A binder for this site has to cover a greasy surface without ignoring the charges around it. On the target, Val47, Val51, Val55, Phe56 and Ala59 offer a hydrophobic stretch of helix, but Glu50, Arg58 and Glu62 sit among them. Nearby lie a strand edge, Val39 to Glu41, and loops containing Pro11, Asp12 and His106. Which side chains can bury the first group while living with the rest?

The target is Universal stress protein F from Alphaproteobacteria, and the binder is a nanobody, a single antibody domain that makes contact mostly through three loops, CDR1, CDR2 and CDR3. Structures and outcomes here are all computed, not measured, so read every effect on binding as a prediction.

Target sequence: MFKSILVPVAPDHPERLEEQLAIARALAGDDARIAVLSVVETVPLYVAAEVPTVVFERAEDETRAALEKALDGTGLALEVVHGHAPTVILDKMREMAADLVIIRSHKPGLSDWVMGSTAGRVVRHASCSVHVIR

Starting nanobody: EVQLQASGGGFVQPGGSLRLSCAASGSMSSIYLVGWFRQAPGKEREFVSAILGTPSSSSYYADSVKGRFTISRDNSKNTVYLQMNSLRAEDTATYYCAPLGTSRSYSGSDYWGQGTQVTVSS

Co-folded model of the target and the binder:
Amino acid sequence: MFKSILVPVAPDHPERLEEQLAIARALAGDDARIAVLSVVETVPLYVAAEVPTVVFERAEDETRAALEKALDGTGLALEVVHGHAPTVILDKMREMAADLVIIRSHKPGLSDWVMGSTAGRVVRHASCSVHVIR
Amino acid sequence: EVQLQASGGGFVQPGGSLRLSCAASGSMSSIYLVGWFRQAPGKEREFVSAILGTPSSSSYYADSVKGRFTISRDNSKNTVYLQMNSLRAEDTATYYCAPLGTSRSYSGSDYWGQGTQVTVSS
């Protein structure tokens, strides 16, 4: 039974949040805190200089709106943080004293069954239980 | 890691059309924004178009290509397309596709890949 659950969600697939939340609720103890986190990774400066700023701004706004819509009726708030995804997730884990992180790995369907780099770093460095959805 | 490969370039007359493909080696689900860029000989690389990977699939275009180019995404094929219509001589360039929503430290050539040549000439 878990009391402080962190649910990182990829910004490109807000529809997959429902499965992560179902697992979080099934594993949650009474009065458990569930925090939903989305990390928007930065692009290298030499790439960013070649893209109009409005493109990144609009893409971020639309992604946030889609994730917020997916959370309607759940009572859960979305936190969006810019940075390096494994670092931000591990920092949030420590900040909230999480006892569970529910994270999605890279989906198979191609020639590669290797866990994604974000999920791999979280599993390797987390100080709490990690549930990995394949 | 997901790598993007551009293809579909060729020779075309002014006013003609081409469709470029940007195929992912892994799932496109890890790339929330895919961009097309182009570089003509002796010029700086410039932004062409981008498409958001969420269900909305919002599209963005440089002013120079609006109304002539259409970006689209086919998740069943792990591919982003750039449909180029009403091509002009100034569209002649090497075209590149690249991820814009995930960050990695790459050297410049590794980030952009090989690209695909589009030549618009009579």
């Amino acid at each position: 039974m878990f009391k402080s659950i962190l649910v990182p969600v990829a910004p490109d697939h807000p529809e997959r949040l429902e499965e992560q939340l179902a697992i979080a609720r099934a594993l949650a103890g009474d009065d458990a805190r569930i925090a939903v986190l989305s990390v928007v990774e930065t692009v290298p400066l030499y790439v960013a200089a070649e893209v109009p700023t409005v493109v990144f701004e609009r893409a971020e706004d639309e992604t946030r709106a889609a994730l917020e819509k997916a959370l309607d009726g759940t009572g859960l708030a979305l936190e969006v943080v810019h940075g390096h995804a494994p670092t931000v997730i591990l920092d949030k884990m420590r900040e909230m004293a999480a006892d569970l992180v529910i994270i999605r790995s890279h989906k198979p369907g191609l020639s590669d069954w290797v866990m994604g780099s974000t999920a791999g770093r979280v599993v390797r460095h987390a100080s709490c239980s990690v549930h990995v959805i394949r | 890691e997901v790598q993007l490969q551009a293809s579909g370039g060729g020779f075309v007359q002014p006013g003609g059309s081409l469709r470029l493909s940007c195929a992912a080696s892994g799932s496109m689900s890890s790339i929330y924004l895919v961009g097309w860029f182009r570089q003509a000989p002796g010029k700086e690389r410039e932004f062409v178009s981008a498409i958001l990977g969420t269900p909305s699939s919002s599209s963005y275009y440089a002013d120079s290509v609006k109304g002539r180019f259409t970006i689209s995404r086919d998740n069943s094929k792990n591919t982003v397309y750039l449909q180029m219509n009403s091509l002009r001589a100034e569209d002649t360039a090497t075209y590149y596709c690249a991820p814009l929503g995930t960050s990695r430290s790459y050297s410049g050539s590794d980030y952009w890949g090989q690209g695909t040549q589009v030549t618009v000439s009579s």

Both chains are numbered sequentially, so the nanobody's numbers don't follow an antibody scheme. Each step below edits the baseline, meaning the best design so far. Try to answer each question before reading on.

Start in CDR1 of the binder. What happens with phenylalanine in place of Tyr32, which removes a hydroxyl but keeps the ring?

Prediction: the edit makes no clear difference, and the baseline stays as it is. Tyr32 rests against the target's Asp12, while Phe32 reaches Pro11, Asp12, Ala59 and Thr63. Elsewhere, binder Ser29 gains a backbone hydrogen bond to His13 and binder Pro55 loses its contact with Pro14. The tyrosine's hydroxyl makes no hydrogen bond to the target in the model, which may be why losing it costs little.

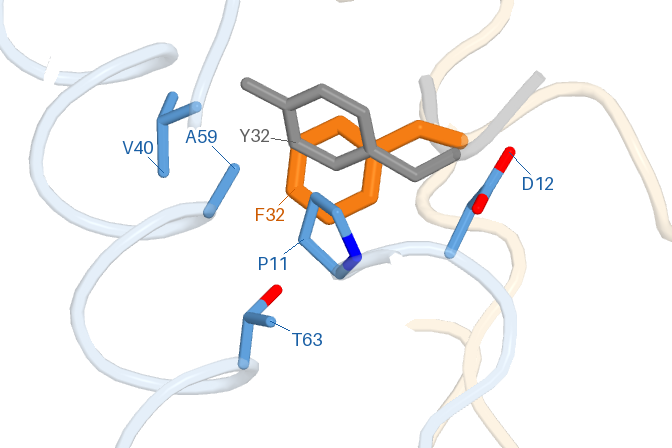
Phenylalanine in place of Tyr32, with the old side chain in gray, the new one in orange and target residues Pro11, Asp12, Val40, Ala59 and Thr63 in blue. Each close-up shows one of several predicted models, with close polar atoms joined by dashes; the text follows the consensus of the predictions, so the two can differ.

Now move to the start of CDR2. What does glycine do in place of Ala50, trimming away a single methyl group?

Prediction: this edit is harmless but brings no gain, so the baseline is kept. Ala50 only grazes the target's Val55, and Gly50 has no lasting contact at all. Around it, Tyr32 trades Asp12 for Val40, and Ser29 no longer touches His13. With so little contact at position 50 to begin with, there is probably little to lose.

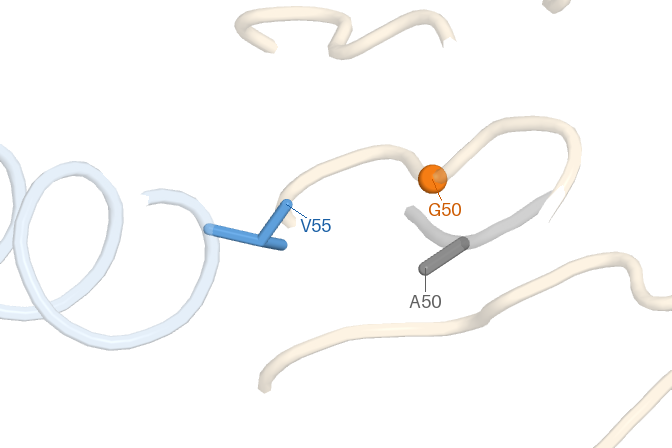
Glycine in place of Ala50, drawn with target residue Val55.

Back to CDR1. What if tryptophan stands in place of Tyr32, giving the loop its largest aromatic side chain?

Prediction: the edit comes out ahead, and Trp32 joins the baseline. Where Tyr32 leans on Asp12, Trp32 spreads over the target's Pro11, Val40, Ala59 and Glu60 and forms a hydrogen bond to Thr63. Binder Tyr60 also gains Ala59 and binder Trp112 gains Val47, while Ser29 loses His13. Phenylalanine kept an aromatic ring here without a gain, so the likelier advantage is tryptophan's greater size.

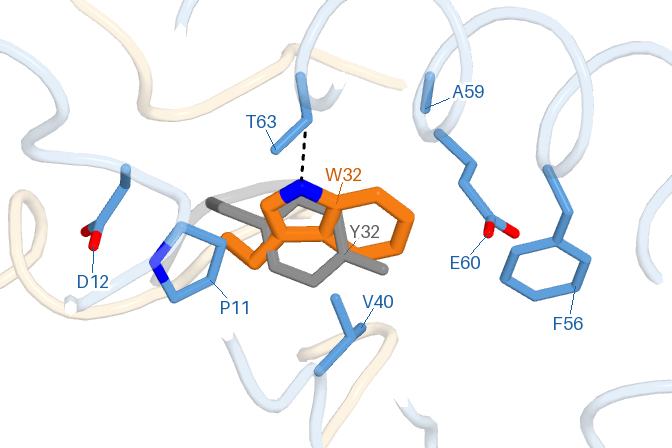
Tryptophan in place of Tyr32, drawn with target residues Pro11, Asp12, Val40, Phe56, Ala59, Glu60 and Thr63.

One residue along in CDR1 is Leu33. How does the design fare with alanine in place of Leu33?

Prediction: the edit is expected to reduce affinity by a large margin, so Leu33 stays. In the baseline it lies against the target's Phe56 and Ala59. With Ala33 the model can't settle on a trustworthy arrangement, so its new contacts can't be read. A plausible reason is that alanine is too small to fill the space leucine occupies.

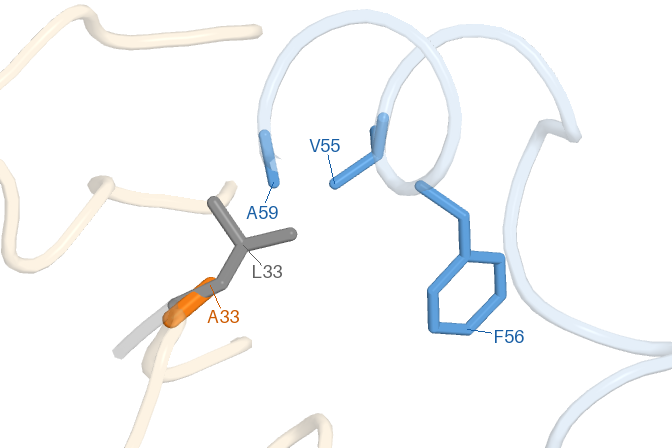
Alanine in place of Leu33, drawn with target residues Val55, Phe56 and Ala59.

Near the beginning of CDR1 sits Ser27. What changes with glutamate in place of Ser27, a small polar residue swapped for a longer, charged one?

Prediction: nothing clear changes, and the baseline is retained. Neither Ser27 nor Glu27 holds a lasting contact with the target. The added negative charge probably sits too far from the interface to matter.

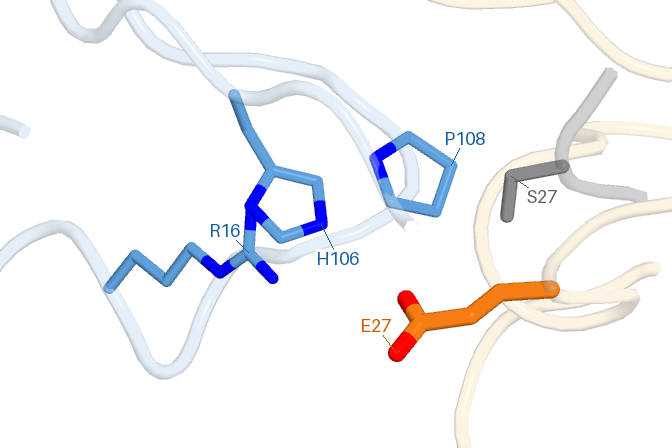
Glutamate in place of Ser27, drawn with target residues Arg16, His106 and Pro108.

The next step makes two edits at once: alanine in place of Leu33 in CDR1, and valine in place of Thr102 in CDR3. Where does the pair land?

Prediction: the pair comes out behind, and neither edit is kept. Ala33 has no lasting contact where Leu33 held Phe56 and Ala59. Thr102 lightly touches Glu41, Thr42 and Val43; Val102 touches only Thr42. The whole binder also shifts, and Trp32 loses its hydrogen bond to Thr63. Lost bulk at position 33 likely contributes, since that edit alone is also predicted to be harmful, but the effect of Val102 can't be separated out.

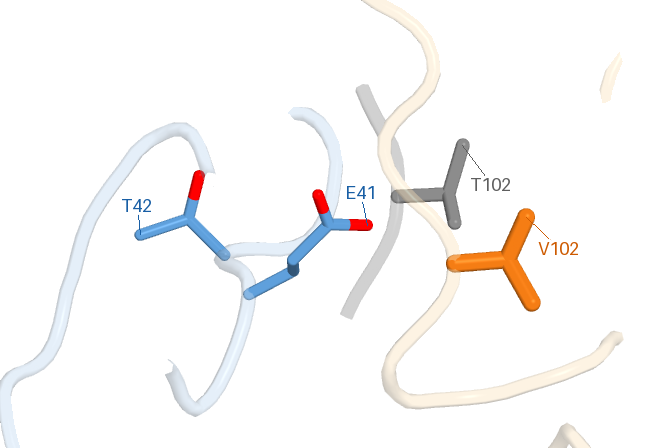
Valine in place of Thr102, drawn with target residues Glu41 and Thr42.

If small residues are one test of position 33, a large one is another. What about phenylalanine in place of Leu33?

Prediction: the modelled interaction gets weaker, and leucine stays. Phe33 keeps Phe56 and Ala59 and adds Val55, so its own contacts look richer, not poorer. Binder Tyr60 does lose its contact with Ala59. Perhaps the bulkier ring fits this space less comfortably than leucine.

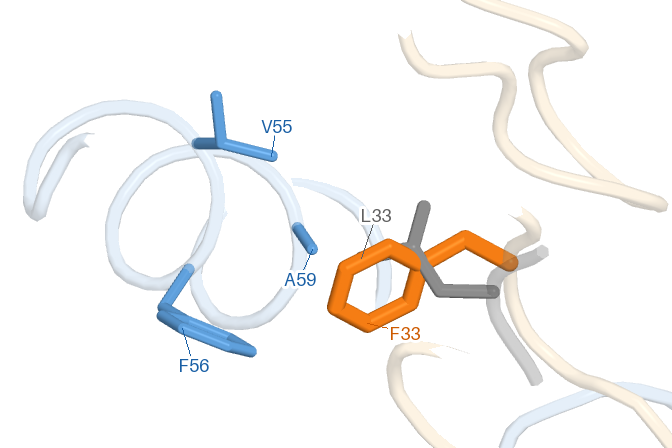
Phenylalanine in place of Leu33, drawn with target residues Val55, Phe56 and Ala59.

A similar question arises in CDR3. What does phenylalanine do in place of Leu100, another leucine facing the hydrophobic part of the target?

Prediction: this edit, too, is predicted to be harmful, and the baseline is unchanged. Leu100 packs against Val51 and Phe56; Phe100 keeps both and adds Val43 and Val47. The contacts therefore don't explain the result. They do show that a longer list of neighbors need not mean a better predicted binder.

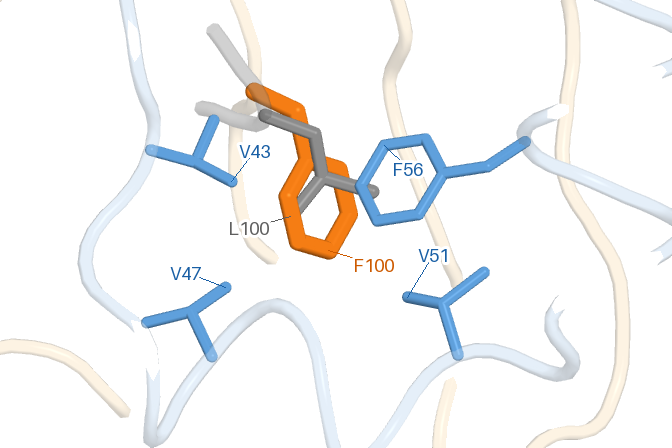
Phenylalanine in place of Leu100, drawn with target residues Val43, Val47, Val51 and Phe56.

Next door in CDR3 is a glycine. Does it matter to have alanine in place of Gly101, an addition of one methyl group?

Prediction: it does, and the edit comes out behind, so Gly101 remains. The glycine lightly touches Val40, Glu41 and Val43, whereas Ala101 touches only Val40. The binder shifts on the target, and Trp32 loses its hydrogen bond to Thr63. Even a methyl group may be too bulky at this point in the loop.

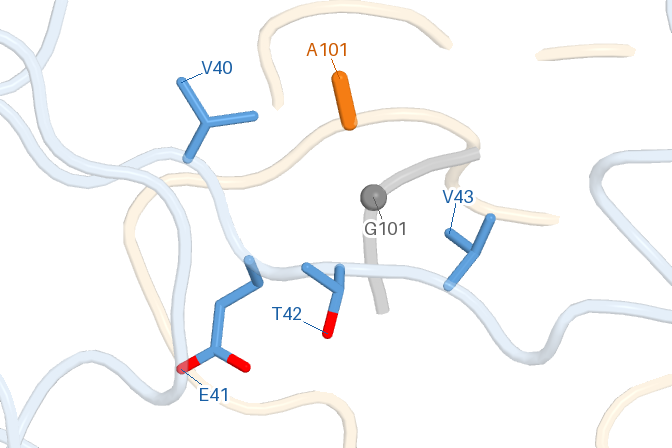
Alanine in place of Gly101, drawn with target residues Val40, Glu41, Thr42 and Val43.

Return to CDR1 for the opposite kind of change. What follows from glycine in place of Ser30, which removes a side chain altogether?

Prediction: the edit is expected to enhance affinity, and Gly30 is carried forward. Ser30 only brushes Asp12 and Pro108, while the backbone of Gly30 forms a hydrogen bond to Asp12. Neighboring Ser29 gains a hydrogen bond to His13, though binder Arg45 gives up its contact with Glu50. Having no side chain may let the loop's backbone come close enough to Asp12.

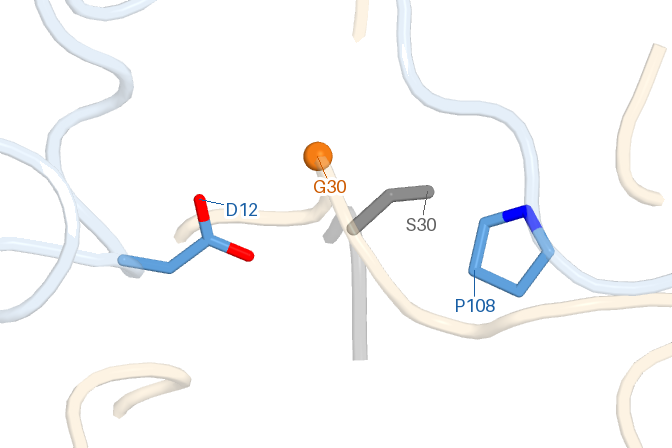
Glycine in place of Ser30, drawn with target residues Asp12 and Pro108.

Position 33 has one more question to answer. What if serine, small and polar, takes the place of Leu33?

Prediction: the design falls far behind, and leucine is kept. Leu33 packs against Phe56 and Ala59, but for Ser33 the model finds no reliable placement of the binder, so contacts can't be compared. Serine is both smaller and more polar than leucine, a likely poor match for hydrophobic neighbors.

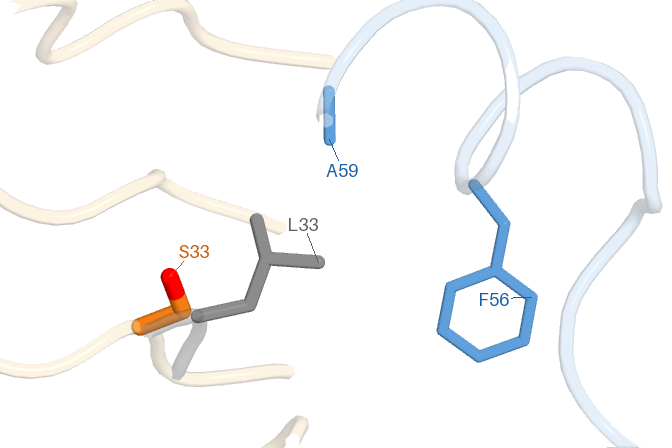
Serine in place of Leu33, with the variant laid onto the earlier design's pose and target residues Phe56 and Ala59 drawn.

In CDR2, what does leucine bring in place of Gly53, where there is no side chain at all?

Prediction: the edit is predicted to be helpful, and Leu53 enters the baseline. Its own contact hardly changes, since Gly53 and Leu53 both just graze Asp12. The difference appears at Trp32, which gains Ala10, Asp12 and Thr63 while leaving Phe56 and Ala59. Ser29 loses its hydrogen bond to His13. The benefit may come through the resettled tryptophan, but the contacts don't establish that.

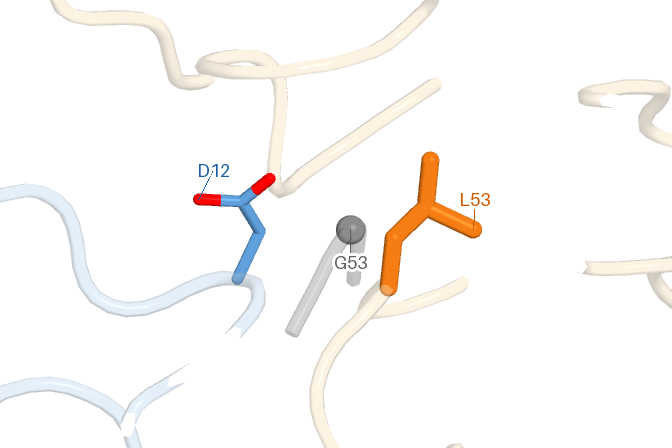
Leucine in place of Gly53, drawn with target residue Asp12.

Just before it in CDR2 is Leu52. How does phenylalanine fare in place of Leu52?

Prediction: the modelled interaction gets much weaker, and Leu52 stays. Both side chains pack against Ala59 and Glu62, so the direct contacts look alike. The neighbors do not: Leu33 loses Phe56, and Trp32 gives up Ala10 and Thr63 for Ala59. Binder Thr54 gains Pro11 and Ala66. The larger ring may be crowding the residues around it.

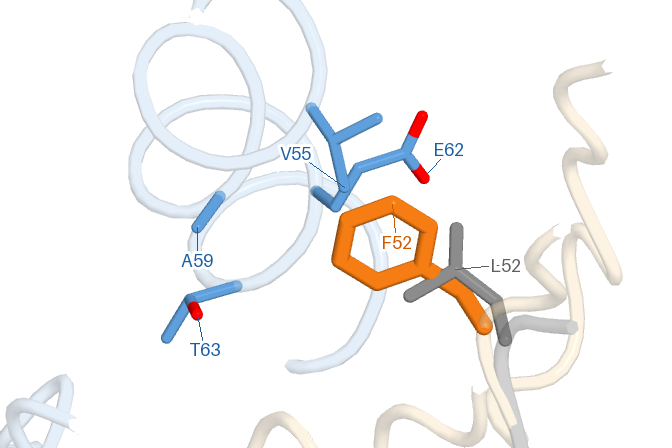
Phenylalanine in place of Leu52, drawn with target residues Val55, Ala59, Glu62 and Thr63.

Here two edits arrive together: isoleucine in place of Thr54 in CDR2, and leucine in place of Tyr106 in CDR3. What does the pair do?

Prediction: the pair comes out ahead, and both edits are carried forward. Thr54 merely skims Pro11, Asp12 and Thr63, while Ile54 packs against Pro11, Glu62 and Thr63. Tyr106 has no lasting contact, while Leu106 packs against Glu41. The side chain of binder Ser25 also gains a hydrogen bond to the backbone of Pro108, and binder Ser105 loses one to His84. Better packing at both positions is a reasonable explanation, but nothing here divides the credit.

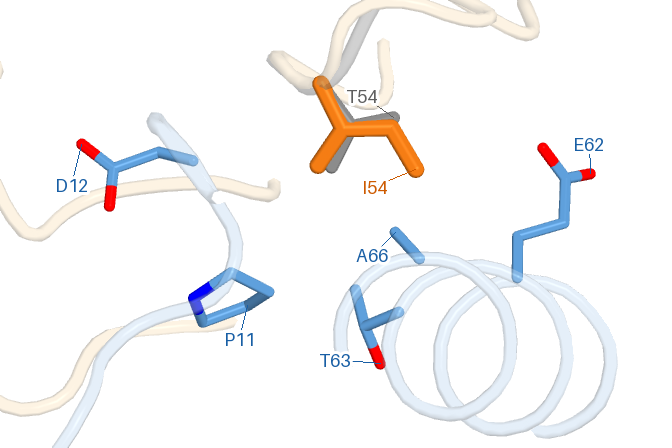
Isoleucine in place of Thr54, drawn with target residues Pro11, Asp12, Glu62, Thr63 and Ala66.

Still in CDR3, what does threonine do in place of Ser103, adding a methyl group while keeping the hydroxyl?

Prediction: the result is level with the baseline, so serine is kept. Ser103 lightly touches several residues, among them Val39, Glu41 and His106. The side chain of Thr103 forms a hydrogen bond to the backbone of Val39, and its own backbone forms one to Thr118. The contacts don't explain why these additions bring no predicted gain.

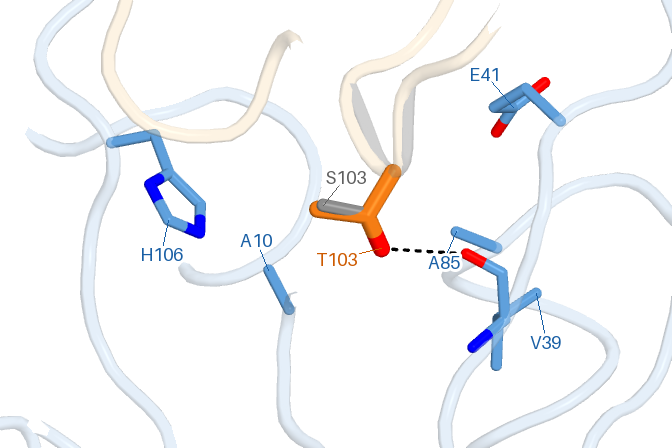
Threonine in place of Ser103, drawn with target residues Ala10, Val39, Glu41, Ala85 and His106.

Another double step: tyrosine in place of Trp32 in CDR1, and glycine in place of Leu106 in CDR3. Does the design tolerate both?

Prediction: no, the pair is expected to reduce affinity strongly, and the baseline keeps Trp32 and Leu106. Tyr32 holds Pro11, Asp12 and Thr63 but drops Ala10 and Val40, and Gly106 only grazes Glu41. Ser25 loses its hydrogen bond to Pro108, and Leu33 loses Val55. Phe37 gains Glu50, and binder Glu44 no longer sits close to that like-charged residue. Both edits remove bulk, a likely cause, but their shares can't be separated.

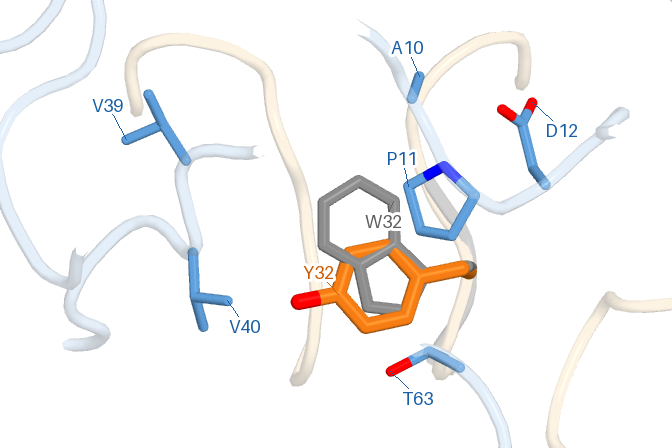
Tyrosine in place of Trp32, drawn with target residues Ala10, Pro11, Asp12, Val39, Val40 and Thr63.

Toward the end of CDR3, does an aromatic ring matter? Consider leucine in place of Tyr111.

Prediction: the swap is harmless, with no clear gain or loss, and Tyr111 stays. Tyr111 packs against Pro44 and Val47; Leu111 keeps both, adds Tyr46 and forms a backbone hydrogen bond to it. Binder Tyr60 gains a hydrogen bond to Glu62 and Leu106 a backbone one to Glu41, while binder Phe47 loses Val51. Either side chain is probably hydrophobic enough to cover Pro44 and Val47.

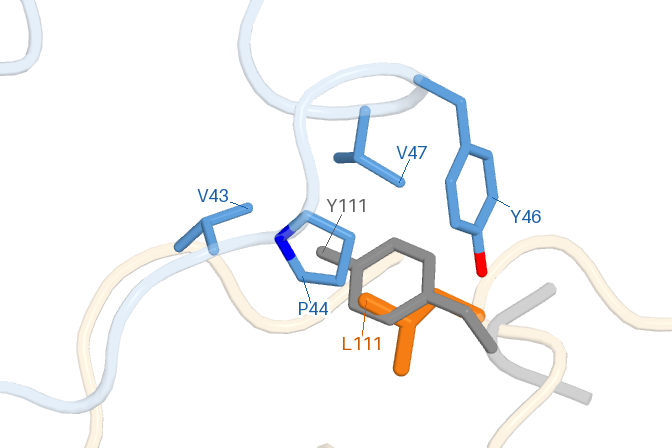
Leucine in place of Tyr111, drawn with target residues Val43, Pro44, Tyr46 and Val47.

One more pair: tyrosine in place of Leu53 in CDR2, and valine in place of Ser103 in CDR3. Where does this leave the design?

Prediction: far behind, so both edits are dropped. Tyr53 grazes Asp12 just as Leu53 does. Val103 packs against Ala10 and His106, and its backbone forms a hydrogen bond to Thr118. Against that, Ser25 loses its hydrogen bond to Pro108, Ser29 loses one to Arg16, and Leu33 loses Val55. These scattered losses fit a weaker prediction, but they don't show which edit is responsible.

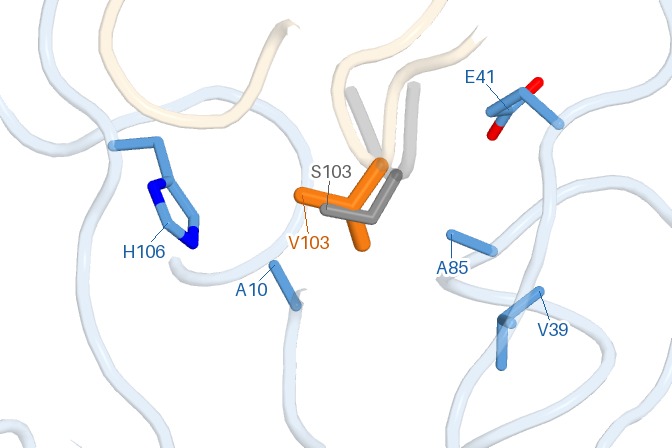
Valine in place of Ser103, drawn with target residues Ala10, Val39, Glu41, Ala85 and His106.

The steps end here. The overall best is the baseline set by the paired edit at positions 54 and 106. It carries Gly30, Trp32, Leu53, Ile54 and Leu106, and it is predicted to bind far better than the starting nanobody.

Final nanobody: EVQLQASGGGFVQPGGSLRLSCAASGSMSGIWLVGWFRQAPGKEREFVSAILLIPSSSSYYADSVKGRFTISRDNSKNTVYLQMNSLRAEDTATYYCAPLGTSRSLSGSDYWGQGTQVTVSS

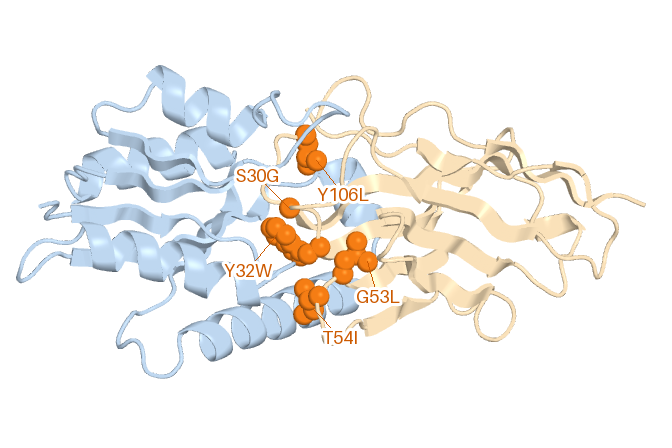
The whole final complex, with the target in pale blue, the binder in pale orange and the side chains that differ from the start shown as orange spheres.

What does this target want from a binder? The predictions favor a hydrophobic core of well-sized side chains. Leucine at 33 is the clearest case: alanine, serine and phenylalanine all come out behind it. Leucine is also preferred at 52 and 100, though only phenylalanine is tried against it there. At 32, facing Pro11, Asp12, Val40 and Thr63, tryptophan beats tyrosine, and phenylalanine is no better than tyrosine.

The loops that carry these residues matter too. Glycine is favored at 30, where its backbone can meet Asp12, and at 101, where alanine is predicted to be harmful. Leucine at 53 helps for reasons its own contacts don't reveal. Isoleucine at 54 and leucine at 106 are favored as a pair, with their separate worth unknown.

Other positions look forgiving. Serine or glutamate at 27, alanine or glycine at 50, serine or threonine at 103, and tyrosine or leucine at 111 are close to interchangeable. Polar contacts complete the final model, with Ser56 and Ser58 hydrogen bonding to Glu62, and Ser29 to Arg16 and His106, but none of these serines is tested by an edit.

What the predictions advise against is shrinking or enlarging Leu33, putting phenylalanine at 52 or 100, and adding even a methyl group at 101. Tyrosine at 53 together with valine at 103 is also best avoided, though which of them does the harm is unresolved. Above all, don't judge an edit by its number of contacts: several here gain neighbors and still fall behind.